The starting design is a nanobody (VHH) of 123 residues, and its target is a bacterial dinitrogenase iron-molybdenum cofactor biosynthesis protein. Nothing here has been measured: the structures and the effects of mutations are all computed predictions.

Target sequence: MKVAVTSNDGTLQGAVDERFGRCKKLVVYDIGTKAVEVIDNKANMGMAQGAGIQTAQNVVNAGAKTVISGHFGPKAFQVLKAAGIEIYSVANVTVGEAIQRFEQGQLKRLDGADVDSHW

Starting nanobody: QVQLQESGGGLVQAGGSLRLSCTTSGLTDRLNTVSWFRQAPGEEREFVGAIYLSLGVTDYADSVKGRFTISRDNAKNTFYLQMNSLKTEDTAVYYCAAGVKSTSGRVPQRTYWGQGTQVTVSS

The two are predicted to dock like this:
């Protein structure tokens, strides 16, 4: 099973990039093999629109069934859910810490209807 | 290595319809995203819409939503932009663009552009 984490620099020691659609890299971690793969996620179609959907497509193409980031746009969230991807949110942690907390069952899954209404 | 050719442009009266085609060749089994853009004289290139092939979804700019539809030929690597209820503001050169995976989907997509096709909407 593979987990994708949005990343600033592609390292486990680096911070989670809290903006899902505009993250620079995806770190893809295989829980079974402990293998780490880094995918460059620059938006390169020359447009600001669609970055979240393109990032969601990159998560699916990487074979991940789980994604960890901070903030998800509504279209990105919708397409991730429709693809059967489990969605988790974190703040102020490293990529490695996010993965560790996920493996320990310490992250709360986002499912849209349970998102905090403070927004 | 991916080649894109747009066709179907022309002159049409406001309120009319046109269908643009984007024919792709080359590494077509690795297509990731096909997008349409347009550029009017003196303007910046503007996103029109895209089809995201792994997700099976489409997305559109607000200015064309409900009037334009992107689809794919089931048997071929041809993508369509169906344009209905055309307005004079839709006059532009229309470009298709394709993002492909480089090998296994682990590296950034490369983007390829067509040459463009002129659409002119008269009042």
């Amino acid at each position: 099973m593979k987990v994708a984490v949005t990343s600033n620099d592609g390292t486990l020691q680096g911070a989670v990039d809290e903006r899902f659609g505009r993250c620079k890299k995806l770190v893809v971690y295989d829980i079974g093999t402990k293998a780490v793969e880094v995918i460059d996620n620059k938006a390169n179609m020359g447009m600001a629109q669609g970055a979240g959907i393109q990032t969601a497509q990159n998560v699916v193409n990487a074979g991940a069934k789980t994604v960890i980031s901070g903030h998800f746009g509504p279209k990105a969230f919708q397409v991730l859910k429709a693809a059967g991807i489990e969605i988790y949110s974190v703040a102020n942690v490293t990529v490695g810490e996010a993965i560790q907390r996920f493996e320990q069952g310490q992250l709360k899954r986002l499912d849209g209807a349970d998102v905090d209404s403070h927004w | 290595q991916v080649q894109l050719q747009e066709s179907g442009g022309g002159l049409v009266q406001a309120g009319g319809s046109l269908r643009l085609s984007c024919t792709t060749s080359g590494l077509t089994d690795r297509l990731n995203t096909v997008s349409w853009f347009r550029q009017a004289p003196g303007e910046e290139r503007e996103f029109v819409g895209a089809i995201y092939l792994s997700l099976g979804v489409t997305d559109y700019a607000d200015s064309v939503k409900g009037r334009f539809t992107i689809s794919r030929d089931n048997a071929k690597n041809t993508f369509y932009l169906q344009m209905n209820s055309l307005k004079t503001e839709d006059t532009a050169v229309y470009y298709c663009a394709a993002g492909v995976k480089s090998t296994s989907g682990r590296v950034p997509q490369r983007t390829y552009w067509g040459q463009g096709t002129q659409v002119t909407v008269s009042s």

Residues are numbered sequentially along each chain, not by an antibody scheme. The nanobody sits against a target helix that includes Ile53, Gln54, Gln57 and Asn61. The target's Gln57 lies in the middle, hydrogen bonded to the side chains of Asn32 and Thr33 in CDR1 and to the binder's backbone at Asn32, Leu53, Ser54 and Leu55. From CDR2, Tyr52 and Leu55 lie along this helix, and Asp59 forms a salt bridge with the target's Lys75. Framework residue Phe47 rests on the target's Gln49, while in CDR3, Lys101, Pro108 and Gln109 meet the target's Asn61, Asp40 and Asn58, respectively. Each variant is made from the best design so far, called the parent, and is compared with it.

The short version for Y52F: binding is predicted to be better. In the parent, Tyr52 of CDR2 lies against the target's Ile53, Gln54 and Gln57. Phenylalanine keeps these contacts and adds Met47 and Gly50, in the target loop leading into the helix, although the binder's Leu55 loses its contact with Ile53. The mutation removes only a hydroxyl, so a reasonable inference is that the less polar ring settles more easily beside the methionine. This variant becomes the parent.

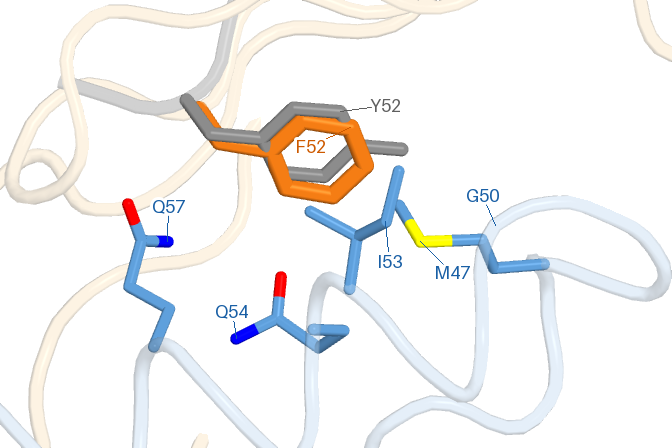
Y52F, with the old side chain in gray, the new one in orange, and target residues Met47, Gly50, Ile53, Gln54 and Gln57 in blue. Only one of the repeated predictions is pictured each time, with dashes for its possible hydrogen bonds; the description keeps to bonds found in a majority of the models.

When N32T is evaluated for its effect on binding, the predicted result is unfavorable. The binder's Asn32 packs against the target's Gln57 and uses its amide to hydrogen bond with Gln57 and Asn61. Threonine retains only the backbone hydrogen bond to Gln57. It is polar too, but its short, branched side chain apparently cannot place a hydroxyl where the amide reaches. The parent keeps Asn32.

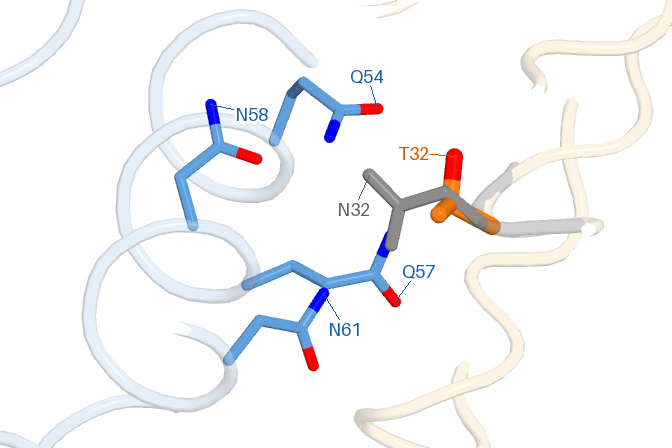
N32T beside target residues Gln54, Gln57, Asn58 and Asn61.

With Q109F, the binder's hold on the target is predicted to loosen. In this parent, Gln109 of CDR3 only grazes the target's Asp40, Ala43, Gln54 and Asn58. Phenylalanine packs against Gln54 and Asn58, and the binder's Thr33 picks up a contact with the target's Met45. Added packing does not explain a worse result. One possibility is that the ring covers polar amides without offering them hydrogen bonds in place of water. Gln109 stays.

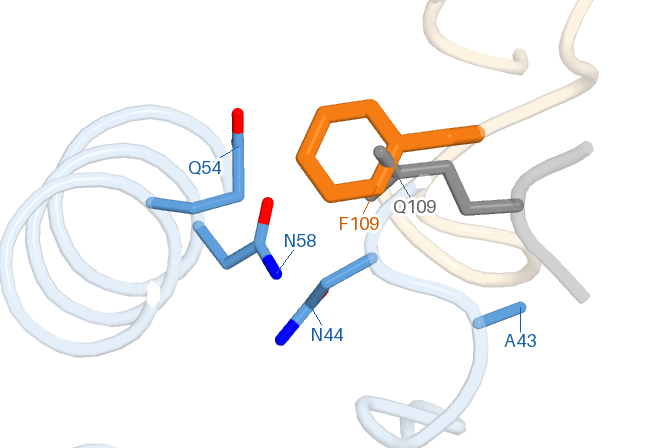
Q109F with target residues Ala43, Asn44, Gln54 and Asn58.

For G99L, the short version is that binding is expected to improve. Gly99 in CDR3 has no side chain and makes no consistent contact with the target. Leucine reaches across to the target's Ala43 and Gln54. It probably helps by filling unused space, laying nonpolar surface against the alanine methyl group and the methylene groups of the glutamine. Leu99 is carried forward along with Phe52.

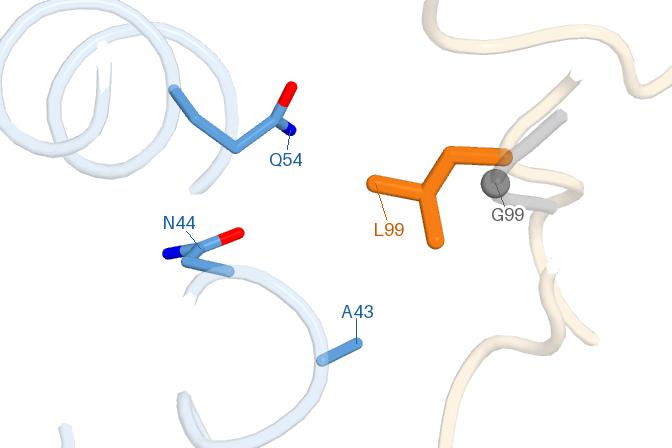
G99L with target residues Ala43, Asn44 and Gln54.

The pair N32D/F52Y is evaluated next, and the computed call on binding is favorable. Here the parent's Asn32 hydrogen bonds to the target's Gln54 and Gln57, and aspartate keeps those partners while adding Asn61. A carboxylate is a strong acceptor, well suited to the amide NH groups along this helix. At binder position 52, the restored tyrosine stays on the target's Ile53 and Gln54 but trades packing on Met47 and Gly50 for a hydrogen bond to the Gly50 backbone. Because the mutations arrive together, this comparison cannot divide the credit. The new parent has Asp32, Tyr52 and Leu99.

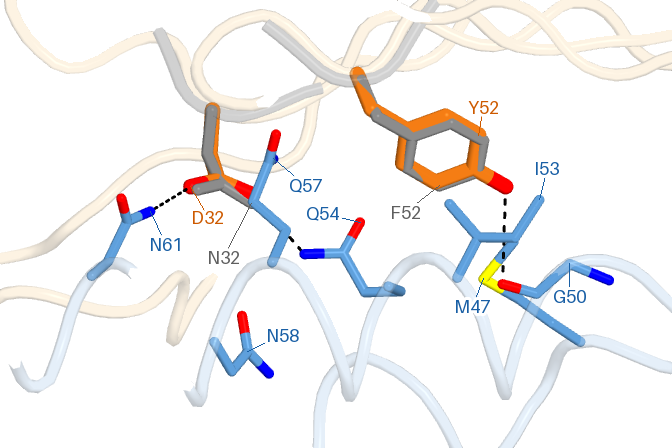
N32D/F52Y among target residues Met47, Gly50, Ile53, Gln54, Gln57, Asn58 and Asn61.

With S54Y/L99Q, the modelled hold on the target loosens. Ser54 in CDR2 hydrogen bonds to the target's Asn61; tyrosine gives up that bond and instead packs on Val60 and Asn61, keeping the contacts with Gln57. In CDR3, the packing of Leu99 on the target's Ala43 and Gln54 fades to glancing contacts by glutamine. Either loss could be responsible, and a new backbone hydrogen bond from the binder's Arg106 to Asn61 does not rescue the variant. Neither mutation is kept.

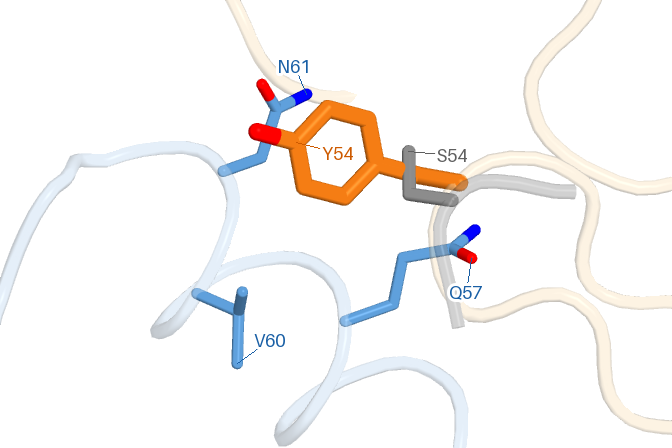
S54Y with target residues Gln57, Val60 and Asn61.

The short version for T33Y: predicted binding is much worse. Thr33 in CDR1 hydrogen bonds to the target's Gln54 and Gln57, whereas tyrosine loses these bonds and lies against Met47. Although the binder's Asp32 gains packing on Gln57, its Phe47, Tyr52 and Val107 lose contacts with the target's Met47, Gly50 and Asn58, respectively. The site seems to need a hydroxyl held close to the backbone, and a large ring may also displace its neighbors. Thr33 remains.

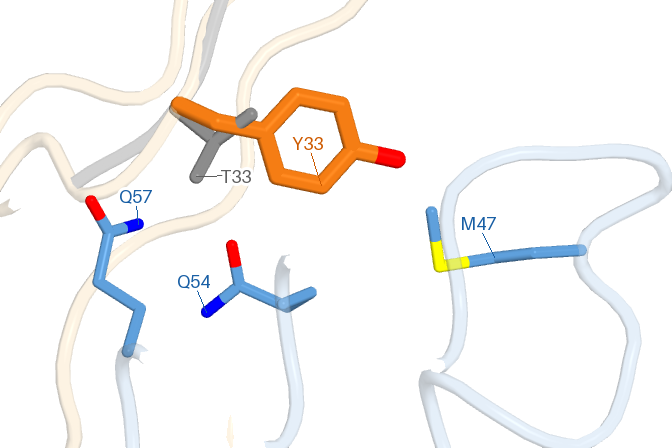
T33Y with target residues Met47, Gln54 and Gln57.

Evaluated for its effect on binding, D32S receives an unfavorable prediction. Serine still hydrogen bonds to the target's Gln54 and Gln57, but no longer to Asn61. The binder's Phe47 also comes off the target's Met47, and Tyr52 loses its bond to the target backbone at Gly50. A lone hydroxyl probably cannot span as much of the helix as a carboxylate does. The parent keeps Asp32.

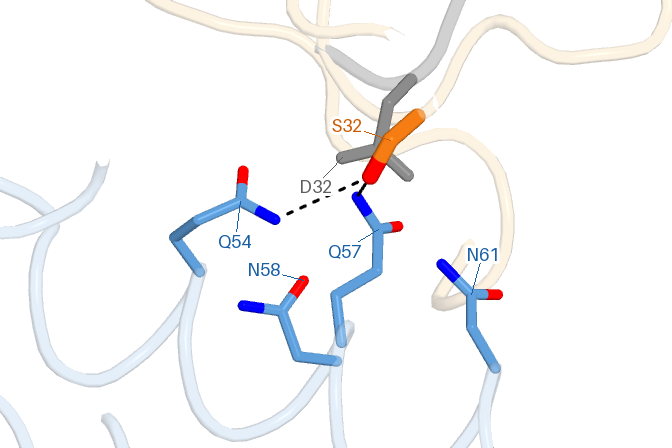
D32S beside target residues Gln54, Gln57, Asn58 and Asn61.

With V107E, the binder's hold is expected to tighten. Val107 in CDR3 packs on the target's Ile39 and Asn58, while glutamate merely brushes Asp40, so the local contacts do not explain the gain. Elsewhere, the binder's Asp32 gains packing on the target's Gln57, and Leu55 on Ile53 and Ala56. In exchange, the target's Met47 loses its contact with Phe47, Gly50 its bond to Tyr52, and Lys75 its packing with Asp59. The benefit may come from a shift in how the nanobody sits on the helix. Glu107 joins Asp32 and Leu99 in the parent.

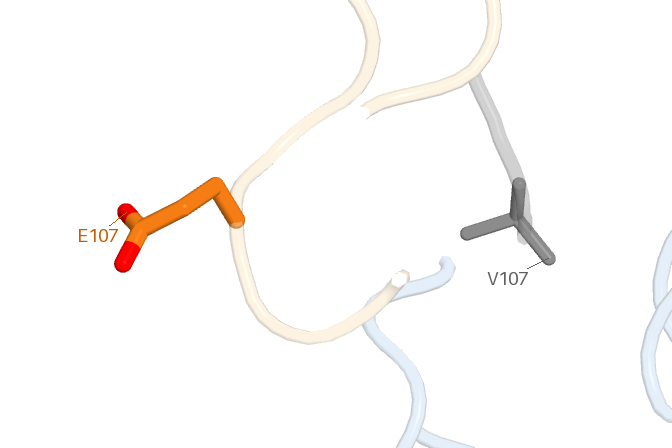
V107E, with the old binder laid onto the new pose and no target residue close enough to be drawn.

In short, D32Q/S54N is predicted to make binding much worse. At binder position 32, glutamine loses the side-chain hydrogen bonds to the target's Gln54, Gln57 and Asn61, and bonds to Asn58 instead. At position 54, asparagine preserves the contacts of serine and adds packing on Asn61. Nearby, the binder's Leu55 leaves the target's Ile53 and Ala56 and picks up Val60. The contacts cast more suspicion on position 32, but the pair does not isolate it. The parent is unchanged.

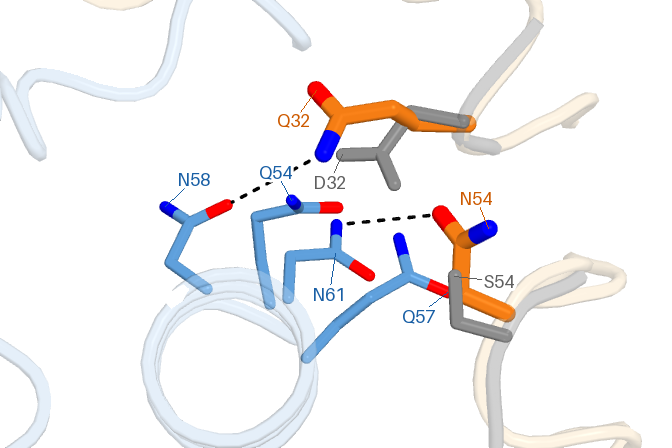
D32Q/S54N with target residues Gln54, Gln57, Asn58 and Asn61.

The reversion D32N is evaluated for its effect on binding, and the computed call is unfavorable. Asparagine has nearly the shape of aspartate and still hydrogen bonds to the target's Gln57 and Asn61, but it exchanges Gln54 for Asn58. The binder's Leu55 again trades the target's Ile53 for Val60. This single mutation shows that aspartate itself is preferred in the present background, perhaps because a charged acceptor forms stronger hydrogen bonds than a neutral amide. Asp32 is retained.

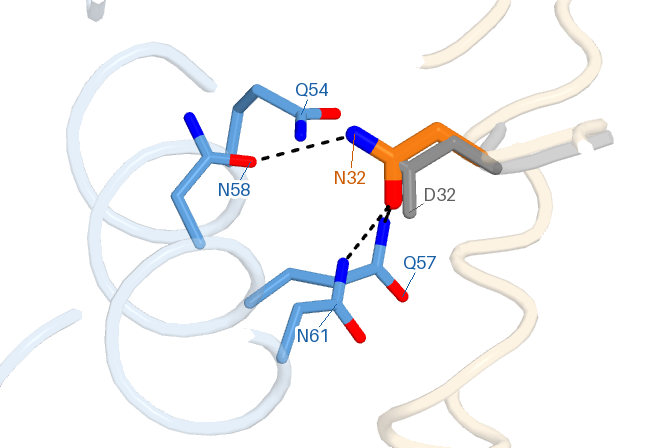
D32N beside target residues Gln54, Gln57, Asn58 and Asn61.

With D32G, the predicted hold loosens sharply. Glycine keeps the backbone hydrogen bond to the target's Gln57 but has no side chain to offer Gln54, Gln57 or Asn61. New contacts from the binder's Tyr52, Leu99 and Gln109 do not compensate. The missing hydrogen bonds are the simplest explanation, and glycine may also leave CDR1 more flexible. The variant is dropped.

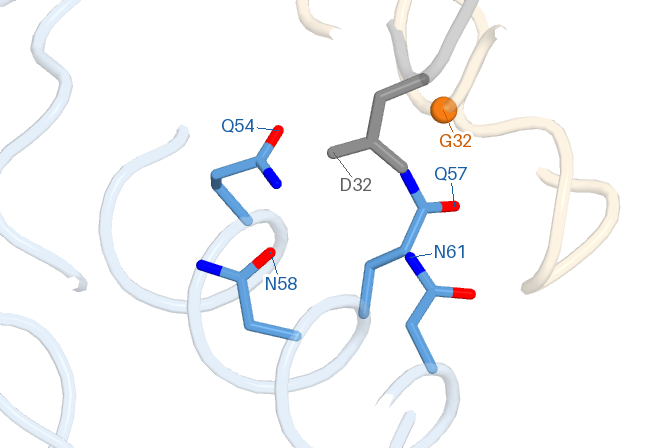
D32G with target residues Gln54, Gln57, Asn58 and Asn61.

The short version for L55R: binding is predicted to be far worse. Leu55 in CDR2 nestles against the target's Ile53, Ala56, Gln57 and Val79, a largely nonpolar patch between helices. The variant cannot be placed on the target with confidence, so its contacts are unknown. Judging from the parent, a long, charged arginine would be hard to fit there and costly to bury. Leu55 stays.

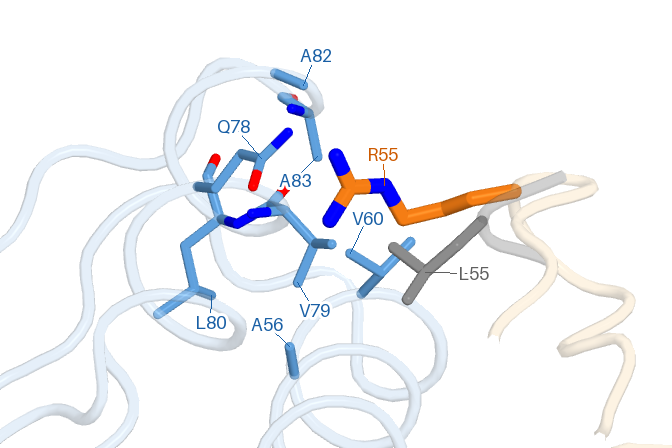
L55R laid onto the parent's pose, with target residues Ala56, Val60, Gln78, Val79, Leu80, Ala82 and Ala83.

When D32E is evaluated, the predicted effect on binding is strongly unfavorable. Glutamate keeps the charge and adds just a methylene group. Yet its side chain hydrogen bonds only to the target's Asn61, losing Gln54 and Gln57, although the backbone bond to Gln57 survives. The binder's Leu55 also loses the target's Ile53 and Ala56. Charge alone is evidently insufficient, and the carboxylate seems to need the shorter reach of aspartate, which the parent keeps.

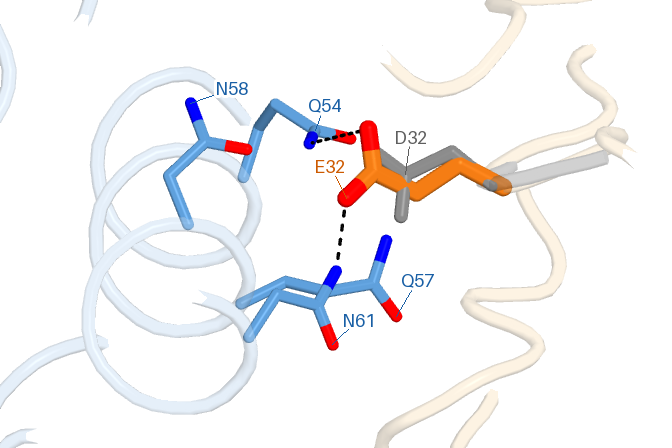
D32E beside target residues Gln54, Gln57, Asn58 and Asn61.

With Y52A/G105L, the hold on the target is expected to loosen greatly. In the parent, Tyr52 covers the target's Ile53 and Gln54, and Gly105 of CDR3 forms a backbone-to-backbone hydrogen bond with Asp40 on a target strand. No reliable pose emerges for the variant. Alanine removes the ring, and leucine may crowd the strand or disfavor a backbone shape that glycine allows, but their effects cannot be separated. Neither is carried forward.

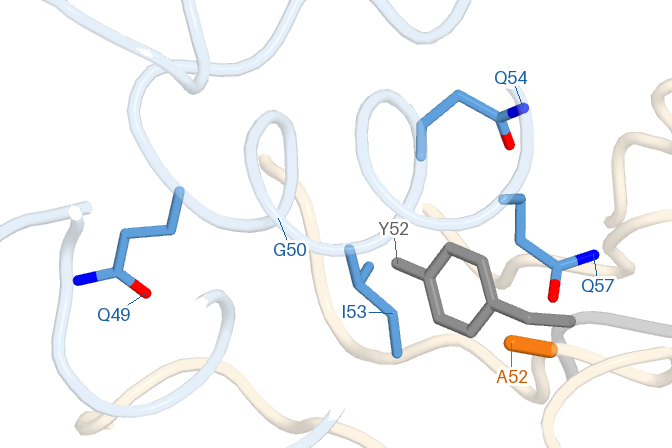
Y52A with target residues Gln49, Gly50, Ile53, Gln54 and Gln57.

For R106N, the short version is that no real change in binding is expected. Arg106 in CDR3 only skims the target's Val38 and Asp40. Asparagine hydrogen bonds to the target's Lys25, packs on Val38 and pairs with its backbone. The contacts do not explain why this brings no gain, though hydrogen bonds at an exposed edge often just replace bonds to water. The parent keeps Arg106.

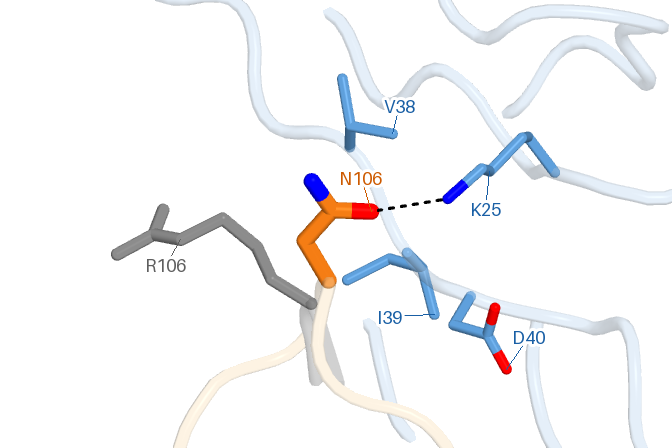
R106N with target residues Lys25, Val38, Ile39 and Asp40.

Y52E is evaluated for its effect on binding, and the prediction is strongly unfavorable. The ring that lies on the target's Ile53 and Gln54 gives way to a flexible, charged side chain, and the complex can no longer be modelled with confidence. Since both tyrosine and phenylalanine serve at this binder position, the likely requirement is a broad, mostly nonpolar face, which glutamate lacks. Tyr52 is kept.

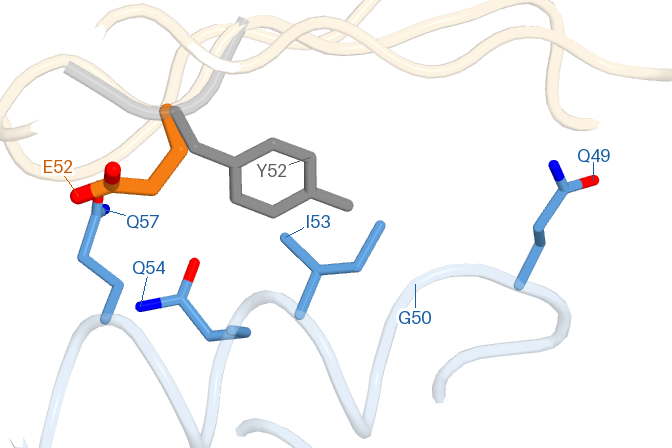
Y52E laid onto the parent's pose, with target residues Gln49, Gly50, Ile53, Gln54 and Gln57.

The best design overall is the starting nanobody with N32D/G99L/V107E. It is predicted to bind far better than the start, and its interface is modelled with confidence.

Final nanobody: QVQLQESGGGLVQAGGSLRLSCTTSGLTDRLDTVSWFRQAPGEEREFVGAIYLSLGVTDYADSVKGRFTISRDNAKNTFYLQMNSLKTEDTAVYYCAALVKSTSGREPQRTYWGQGTQVTVSS

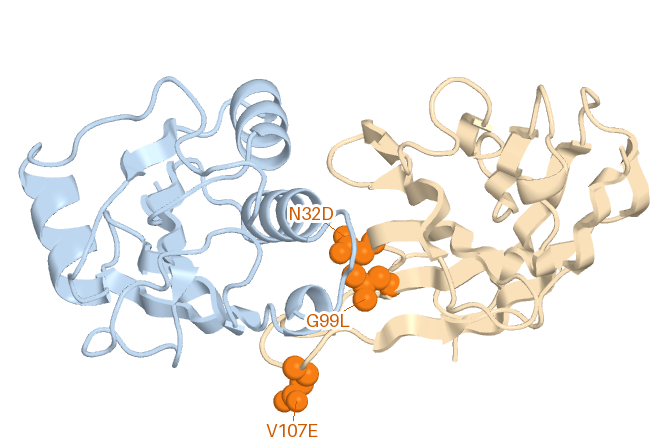
The whole final complex, with the target in pale blue, the binder in pale orange, and the side chains changed by N32D/G99L/V107E as orange spheres.

The predictions favor a binder that meets the target's Gln54, Gln57 and Asn61 with short polar side chains. Aspartate is preferred at binder position 32, where it bonds to each of these amides, supported by Thr33, Ser54 and the CDR2 backbone around Gln57. Beside this polar center they favor nonpolar packing: an aromatic ring at 52 over the target's Ile53 and Gln54, leucine at 55 against Ile53, Ala56 and Val79, and leucine at 99 against Gln54. The binder's Asp59 keeps its salt bridge to the target's Lys75, while Gly105 and Pro108 contact the target's Asp40. Glutamate is favored over valine at 107, though apparently through an indirect effect.

The predictions argue against shortening, lengthening or neutralizing the binder's Asp32, against a large ring at 33 or 109, and against charged replacements such as glutamate at 52 or arginine at 55. Extra contacts from positions 106 and 109 bring no predicted benefit, so the priority is to preserve the hydrogen bonds along the target helix and the packing that flanks them.